Biochemist: A phenylalanine on one of the target's helices offers its ring to the binder, close to the valines and isoleucine of a neighbouring helical stretch. The target is an OmpH family outer membrane protein from Phaeodactylibacter, and its partner is a 76-residue helical minibinder.

The target sequence is: MRIRLGTFIAVAIALACAPIDNRQPPGSEDVFAVRDSIRNVLLLRLGEAKQAINRRSEMLERKAYSVGSREAKALRAEAAQLEKYYQQLNARSQVLEQDSILGQWFSQQGALEVELLEVSQALGQPF

The starting binder is: SFAEKLIELNQEFSEVVREVVQEAGSEEDLDEFFEINDEYGERFEKALENIDEDQLDILEEMIEKLRELLEKIRSQ

Folding the sequences together gives this model.
């Protein structure tokens, strides 16, 4: 049976609306400015997710010192998985920061959504 | 204005992408998503250096393809 439990996360999409309310006629500079604003919003989301990973990893590390060896092993396995997610999000951030990513930022945004969903499910919080 | 339309379409794009990714029921669904995403990303990149309405048309077409995929996913 297929269950859409993920749809219960009615994430208040941070329409982290770029604060741009610019109704001026566009030029080539306006296109790049809008793209840069959208890119910066994506970078902020990635940063939030990376910080959440760090907070969870610190909690796991502390807990691992106070439990038996079997439970500590499970906590370290979770931390190792979170490290992989962190590296994936960090690589995405580095790609988005490059100016050479011109028109492909939509495809980067698509891959980013998959990566953030994975982290959201692992941490139980939206990004 | 062009900037207004771009912002609106980006919001619509983000929403449909999230829905497709969350609702995909198979690796085939995700493969179709990435094919669309990659094709239109390349087309948009080629159009980005020109200031004209073709950029918005490309994005709008991409959104339509993603909505078609979403409807297919939801009907399964």

How do they meet?

Structural biologist: Every structure and outcome here is computed, and none comes from an assay. That ring is target Phe106, against which binder Phe13, Phe44 and Leu59 rest. The binder's first two helices supply most of the interface. Each candidate is compared with the parent, meaning the best design so far.

Biochemist: What does N10H do in the first helix?

Structural biologist: The modelled interface improves greatly. Binder Asn10 lies against target Ile38 and Trp105, whereas His10 lies against Ile38 and Phe106 and hydrogen-bonds to Gln109 in a shifted pose. A ring with polar nitrogens plausibly suits this partly greasy, partly polar spot. His10 is carried forward.

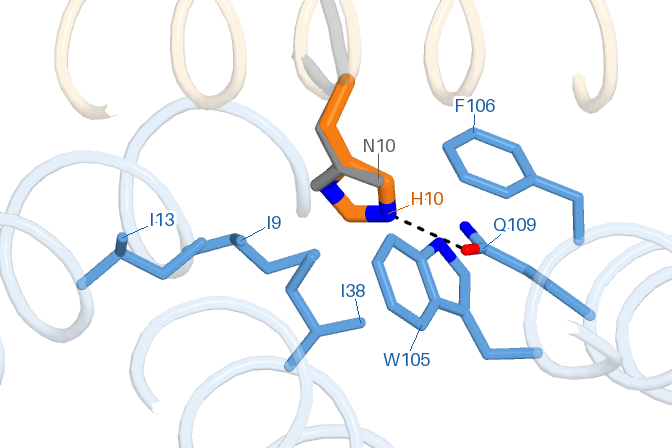
N10H is shown with the old side chain in gray, the new one in orange, and target residues including Ile38, Trp105, Phe106 and Gln109 in blue. In every panel, a dashed line is a polar contact in that particular model; a bond that most other predictions lack is treated as absent in the text.

Biochemist: And E49R, in the second helix?

Structural biologist: Predicted binding is about the same, so the parent stays. Binder Glu49 only grazes target Leu102, and arginine finds no lasting partner. The pose moves and sheds some contacts elsewhere, but this peripheral position seems to tolerate a charge reversal.

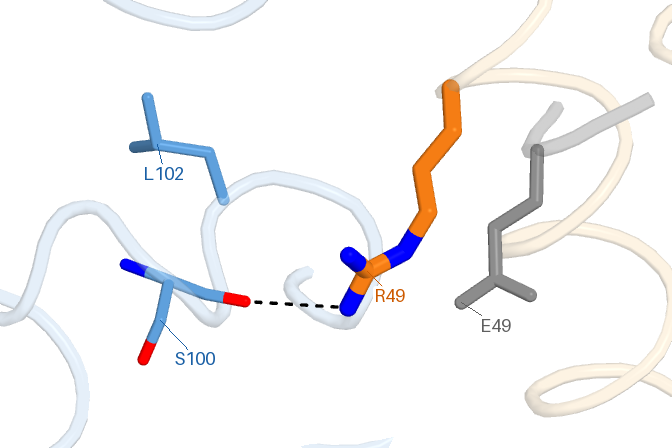
E49R is shown with target Ser100 and Leu102.

Biochemist: What about R18G, in the first helix?

Structural biologist: This candidate is predicted to bind more weakly and is set aside. Binder Arg18 forms a salt bridge with target Glu113, despite lying near the like charge of target Arg45. Glycine gives up that bridge, and its flexibility may also loosen the helix.

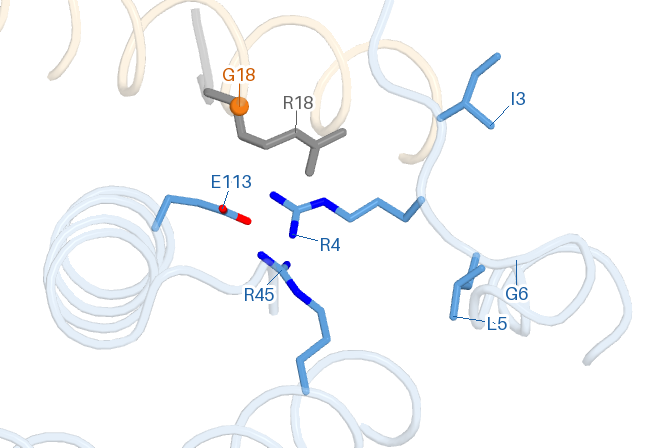
R18G is shown with target residues including Arg45 and Glu113.

Biochemist: Suppose V21H and L48W come together?

Structural biologist: The modelled interface deteriorates severely, and neither is kept. In the parent, first-helix Val21 nestles against target Glu113, Val114 and Leu117, while second-helix Leu48 meets target Val31 and Leu102. Rings may fit poorly where these aliphatic side chains sit, but the candidate cannot be placed reliably on the target, and neither substitution can be blamed alone.

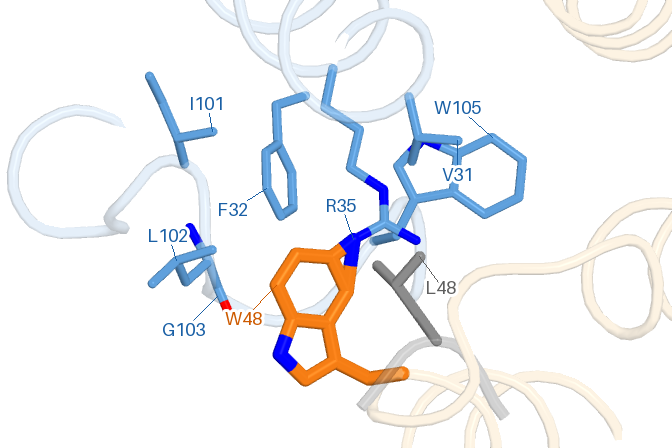
L48W is shown with target residues including Val31, Arg35 and Leu102.

Biochemist: How does Q22Y fare, near the end of the first helix?

Structural biologist: The modelled interface is neither better nor worse, so Gln22 stays. The glutamine just brushes target Leu117. Tyrosine reaches target Ile3 and Arg4 and hydrogen-bonds to the Ile3 backbone, yet these added contacts bring no evident advantage.

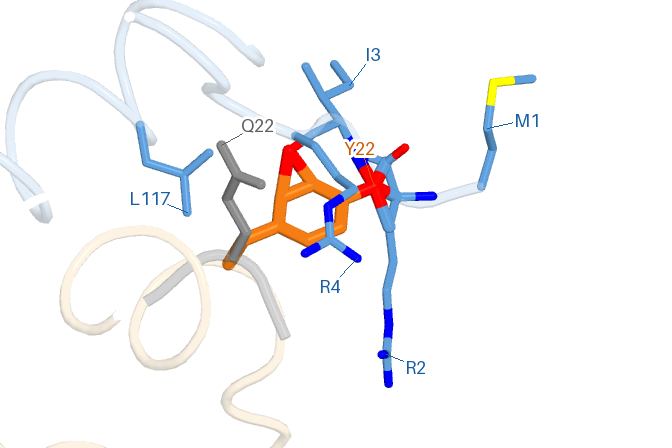
Q22Y is shown with target residues including Ile3, Arg4 and Leu117.

Biochemist: And Q11V, earlier in that helix?

Structural biologist: It is predicted to bind more weakly, and the parent stands. Binder Gln11 has no persistent target contact, and valine scarcely reaches target Ile13. The cost may be indirect: valine is less comfortable in helices, and in the shifted pose binder His10 trades target Phe106 for Trp105.

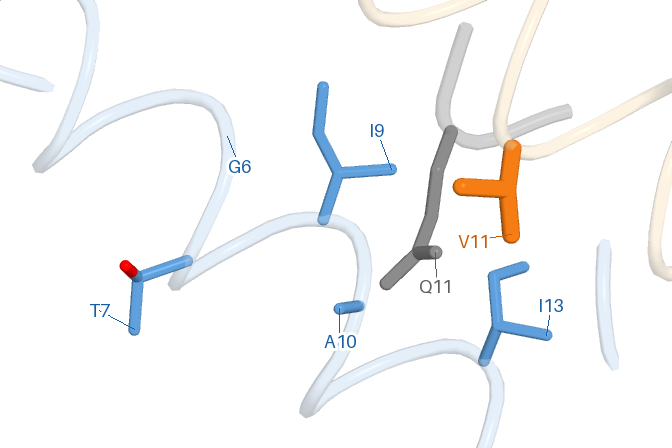
Q11V is shown with target residues including Ile9, Ala10 and Ile13.

Biochemist: What happens with E49I?

Structural biologist: Predicted binding is essentially unchanged, and Glu49 remains. Isoleucine loses the glancing contact with target Leu102 and establishes no other. Acidic, basic and hydrophobic side chains all fare alike here, which suggests that the position contributes little.

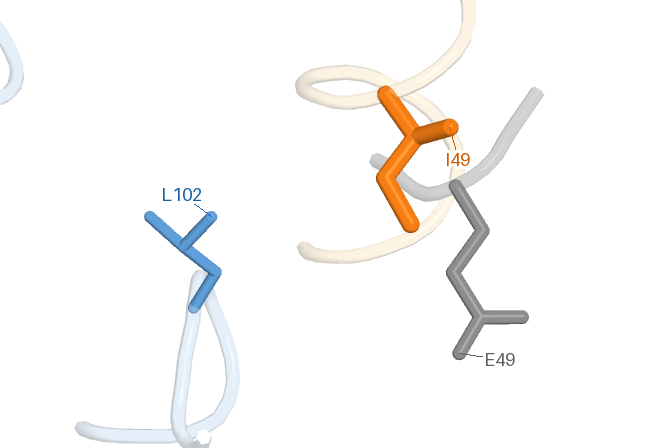
E49I is shown with target Leu102.

Biochemist: How about F13M with R18A, both in the first helix?

Structural biologist: The pair is predicted to bind much more weakly and is dropped. Binder Phe13 leans on target Phe106 and Gln109, while methionine holds neither. Ala18 only skims target Glu113, with no charge for a salt bridge. Both losses could matter, and their shares cannot be separated.

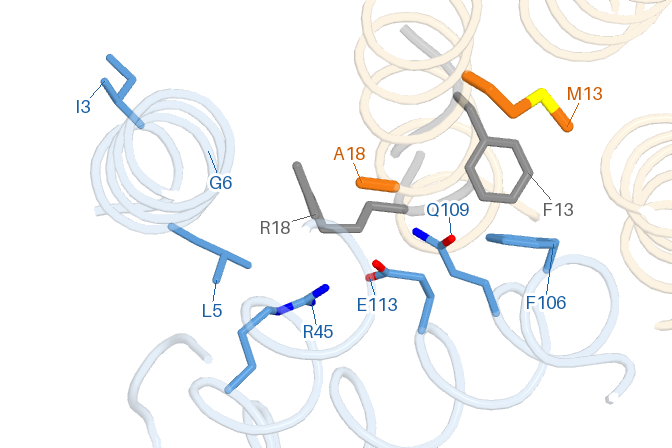
F13M and R18A are shown with target residues including Phe106, Gln109 and Glu113.

Biochemist: What does V17R do, on the same helix?

Structural biologist: The modelled interface improves. Binder Val17 touches target Glu113; arginine keeps that contact and also lies along target Gln109, hydrogen-bonding to it. A long side chain with a polar tip appears to suit these neighbours. As the pose shifts, binder Ala3, Ile7 and Phe44 gain contacts with target Asp30, Ser37 and Val34 respectively, while binder Phe13 and Ser14 let go of Gln109. Arg17 joins His10 in the parent.

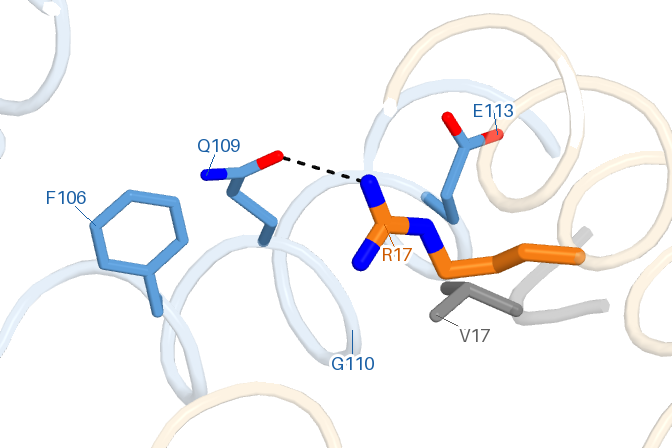
V17R is shown with target Phe106, Gln109, Gly110 and Glu113.

Biochemist: And E45Q, in the second helix?

Structural biologist: The modelled interface deteriorates sharply, so the parent keeps Glu45. The glutamate makes only faint contact with target Gly103, and glutamine gains a hydrogen bond to the backbone of target Leu102. However, the pose shifts, taking binder Phe44 off target Val34 and Ile38, and binder Leu48 off Val34. That lost hydrophobic packing may outweigh the new bond.

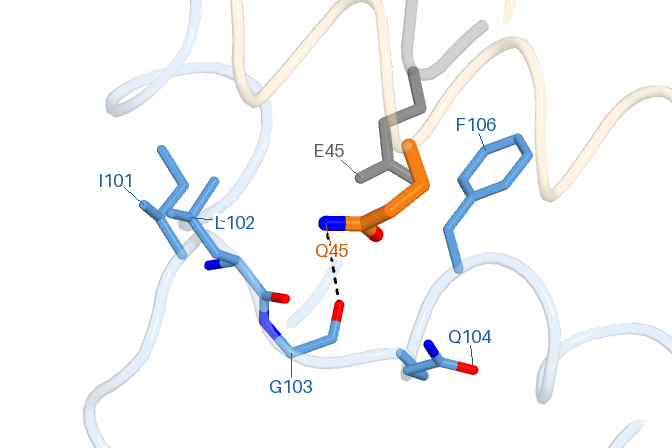
E45Q is shown with target residues including Leu102, Gly103 and Phe106.

Biochemist: What comes of H10Y?

Structural biologist: Tyrosine is predicted to bind more weakly, and His10 stays. Both rings contact target Ile38 and Phe106 and hydrogen-bond to Gln109, so the local contacts do not explain it. Perhaps the larger ring displaces the binder, whose Phe44 again loses target Val34 and Ile38.

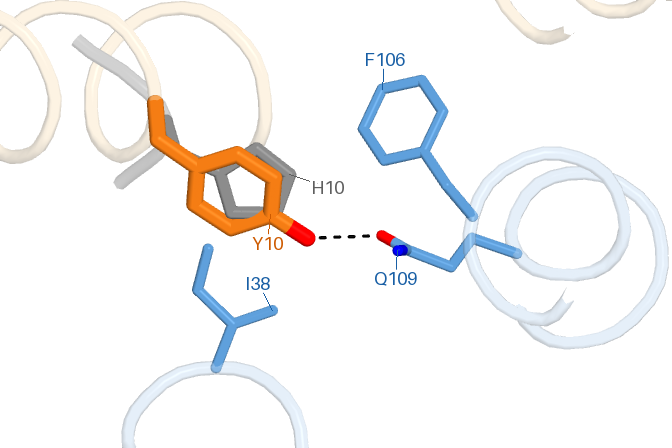
H10Y is shown with target Ile38, Phe106 and Gln109.

Biochemist: And of R17L?

Structural biologist: The modelled interface deteriorates, leaving Arg17 in place. Leucine fits against target Gln109, Gly110 and Glu113 but cannot make arginine's hydrogen bond to Gln109. Binder Ser14 bonds to that residue instead, while binder Phe44 leaves target Val34 and Ile38. Arginine's reach and polar tip may support a pose that valine and leucine do not.

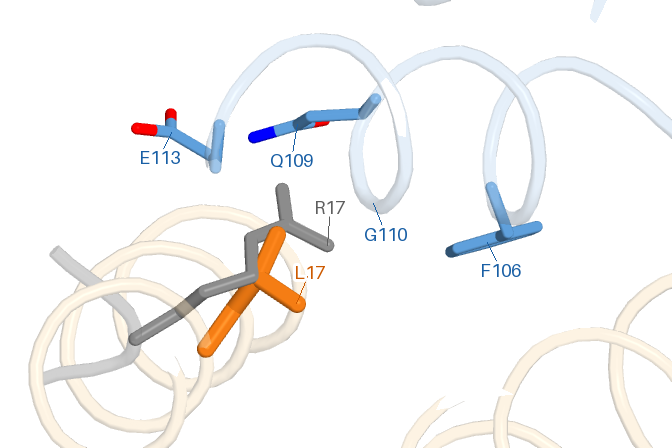
R17L is shown with target Phe106, Gln109, Gly110 and Glu113.

Biochemist: How does E45M compare with the parent?

Structural biologist: It is predicted to bind far more weakly and is not kept. Methionine sits more fully against target Gly103 than glutamate does, but binder Phe44 loses target Val34 and Ile38, and binder Leu48 loses target Val31. A local gain again seems to cost packing elsewhere.

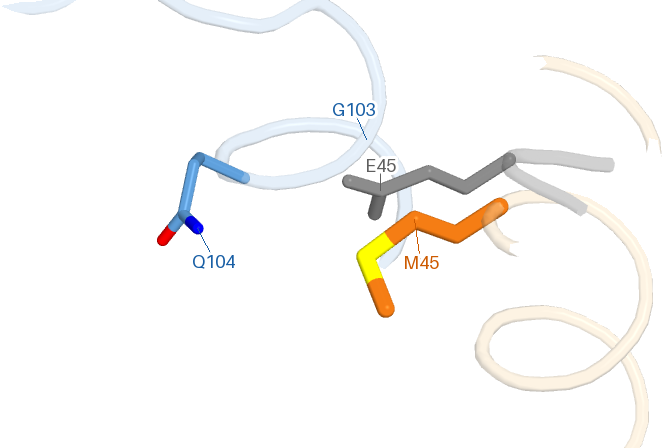
E45M is shown with target Gly103 and Gln104.

Biochemist: What about F33K, early in the second helix?

Structural biologist: The modelled interface deteriorates greatly, so Phe33 is retained. Its ring covers target Gly110, where the absence of a side chain lets a flat group approach the helix backbone. Lysine makes no stable target contact, and being flexible and charged it is probably a poor cover for that surface.

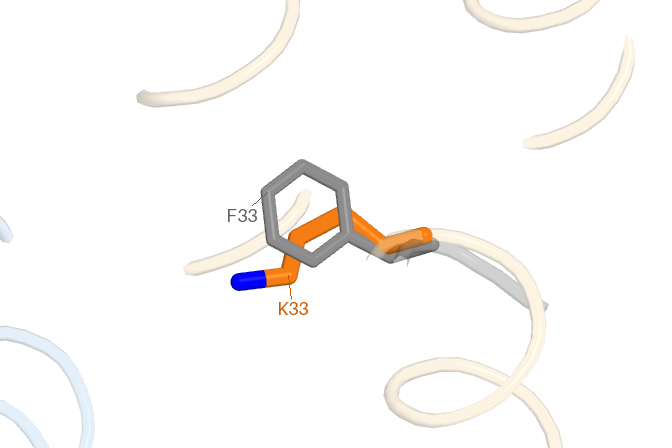
The binder's F33K substitution is shown in close-up.

Biochemist: And R18W?

Structural biologist: This candidate is predicted to bind much more weakly, and Arg18 stays. In this parent the arginine lies near target Arg45 and lacks its earlier salt bridge. Tryptophan gains packing against target Leu116 and Leu117, so the contacts leave the result unexplained.

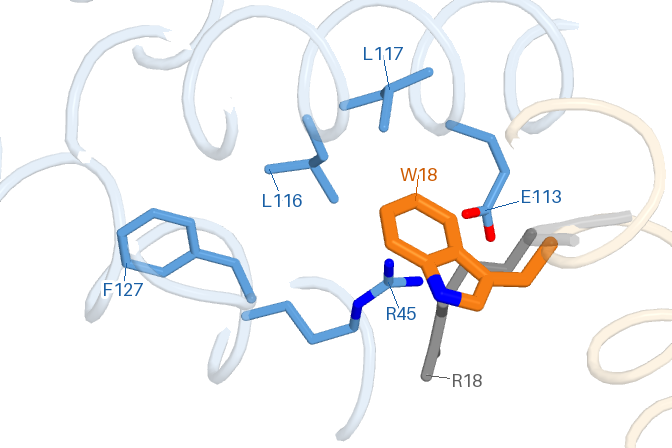
R18W is shown with target residues including Arg45, Glu113, Leu116 and Leu117.

Biochemist: What happens when I7M, in the first helix, accompanies E45V?

Structural biologist: The modelled interface deteriorates steeply, and both are dropped. Binder Ile7 meets target Val34 and Ser37, whereas methionine keeps only Val34. Val45 settles against target Gly103, but binder Phe44 and Leu48 come away from Val34, and Phe44 from Ile38 too. That resembles the earlier position 45 candidates, although this pair isolates neither substitution.

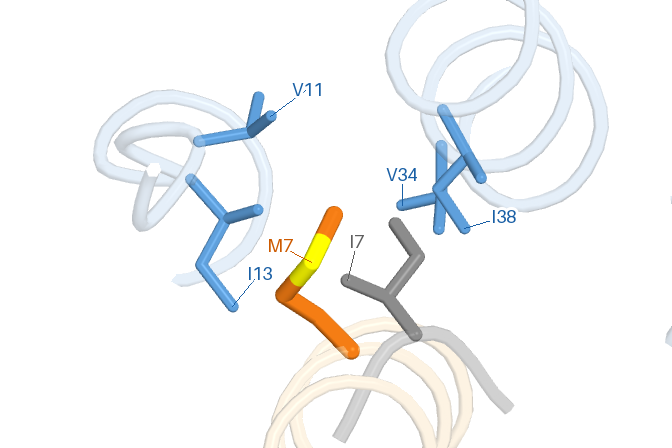
I7M is shown with target Val11, Ile13, Val34 and Ile38.

Biochemist: And when I7L accompanies E45Q?

Structural biologist: The pair is predicted to bind more tightly, and both are carried forward. Leu7 keeps target Val34 while giving up Ser37. Where glutamate barely reaches target Gly103, Gln45 hydrogen-bonds to its backbone and rests against it and Phe106. Binder Phe44 loses Val34 but holds Ile38, and binder Phe2, Asp38 and Leu48 gain contacts with target Val31, Ser107 and Arg35 respectively. Since E45Q alone fares so poorly, its effect appears to depend on position 7. No candidate shows what I7L does alone.

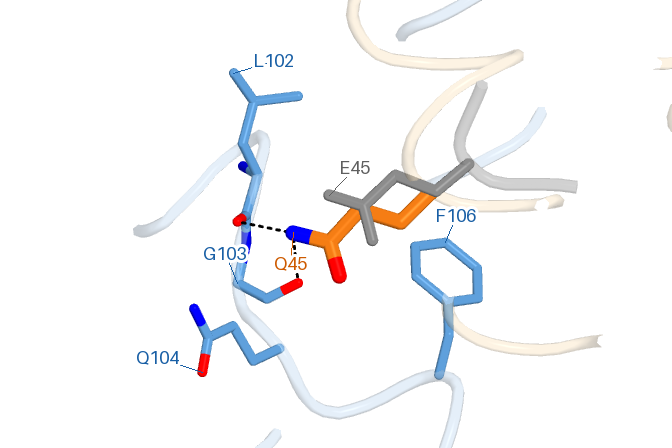
E45Q is shown with target Leu102, Gly103, Gln104 and Phe106.

Biochemist: What does L7W do to that parent?

Structural biologist: The modelled interface deteriorates, so Leu7 stays. Tryptophan adds target Ile38 to leucine's contact with Val34, but binder Phe44 loses Ile38, binder Leu48 loses target Val31, and the backbone hydrogen bond from binder Asp38 to target Ser107 disappears. The bulky ring may compete for a surface that is already well covered.

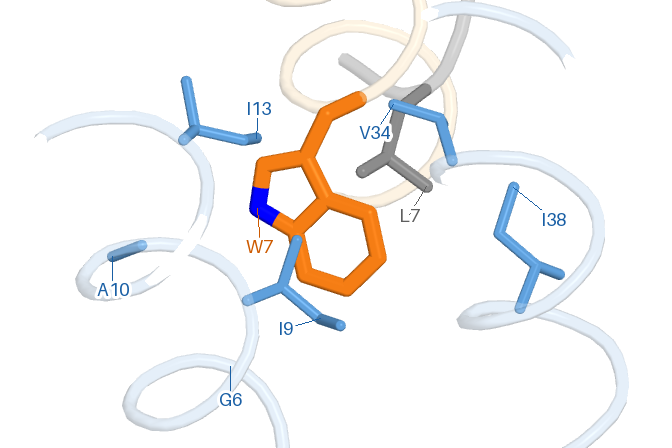
L7W is shown with target residues including Ile13, Val34 and Ile38.

Biochemist: Which candidate is best overall?

Structural biologist: The one carrying I7L, N10H, V17R and E45Q. It is predicted to bind far more tightly than the starting binder, and its interface is modelled with confidence.

Its sequence is: SFAEKLLELHQEFSEVRREVVQEAGSEEDLDEFFEINDEYGERFQKALENIDEDQLDILEEMIEKLRELLEKIRSQ

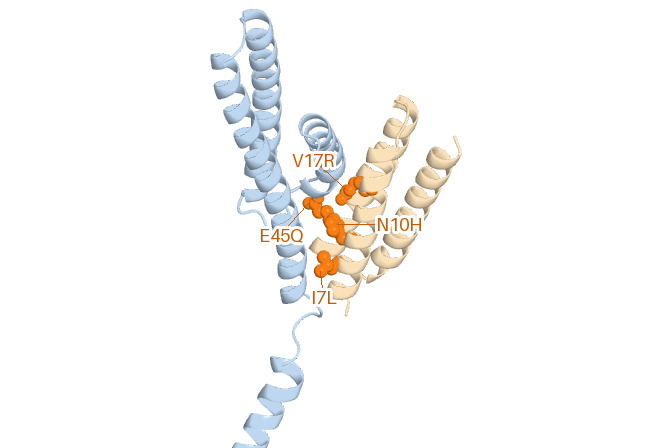
The whole final complex is shown with the target in pale blue, the binder in pale orange, and the side chains from I7L, N10H, V17R and E45Q as orange spheres.

Biochemist: So what does this target want from a binder?

Structural biologist: The predictions favor broad hydrophobic coverage with well-placed polar groups. Binder Phe2, Leu7, Phe44, Leu48 and Ile51 cover the patch formed by target Val31, Val34, Ile38 and Phe106. Binder Phe33 and Phe34 lay aromatic rings over target Gly110, and compact Val21 meets target Val114 and Leu117.

Among the binder's polar residues, they favor histidine at 10, beside target Ile38, and arginine at 17, which supplies the hydrogen bond to target Gln109 in the final model. Binder Asn37 and Asp38 hydrogen-bond to target Ser107. Glutamine at 45 reaches the backbone of target Gly103, but is favored only alongside Leu7.

They disfavor lysine at 33, tyrosine at 10, tryptophan at 7, valine at 11, leucine at 17 and the replacements tried for Arg18, while the substitutions at 22 and 49 make little difference. Above all, they favor keeping the packing around target Val31, Val34 and Ile38, since a new contact seldom pays when that surface is uncovered to make it.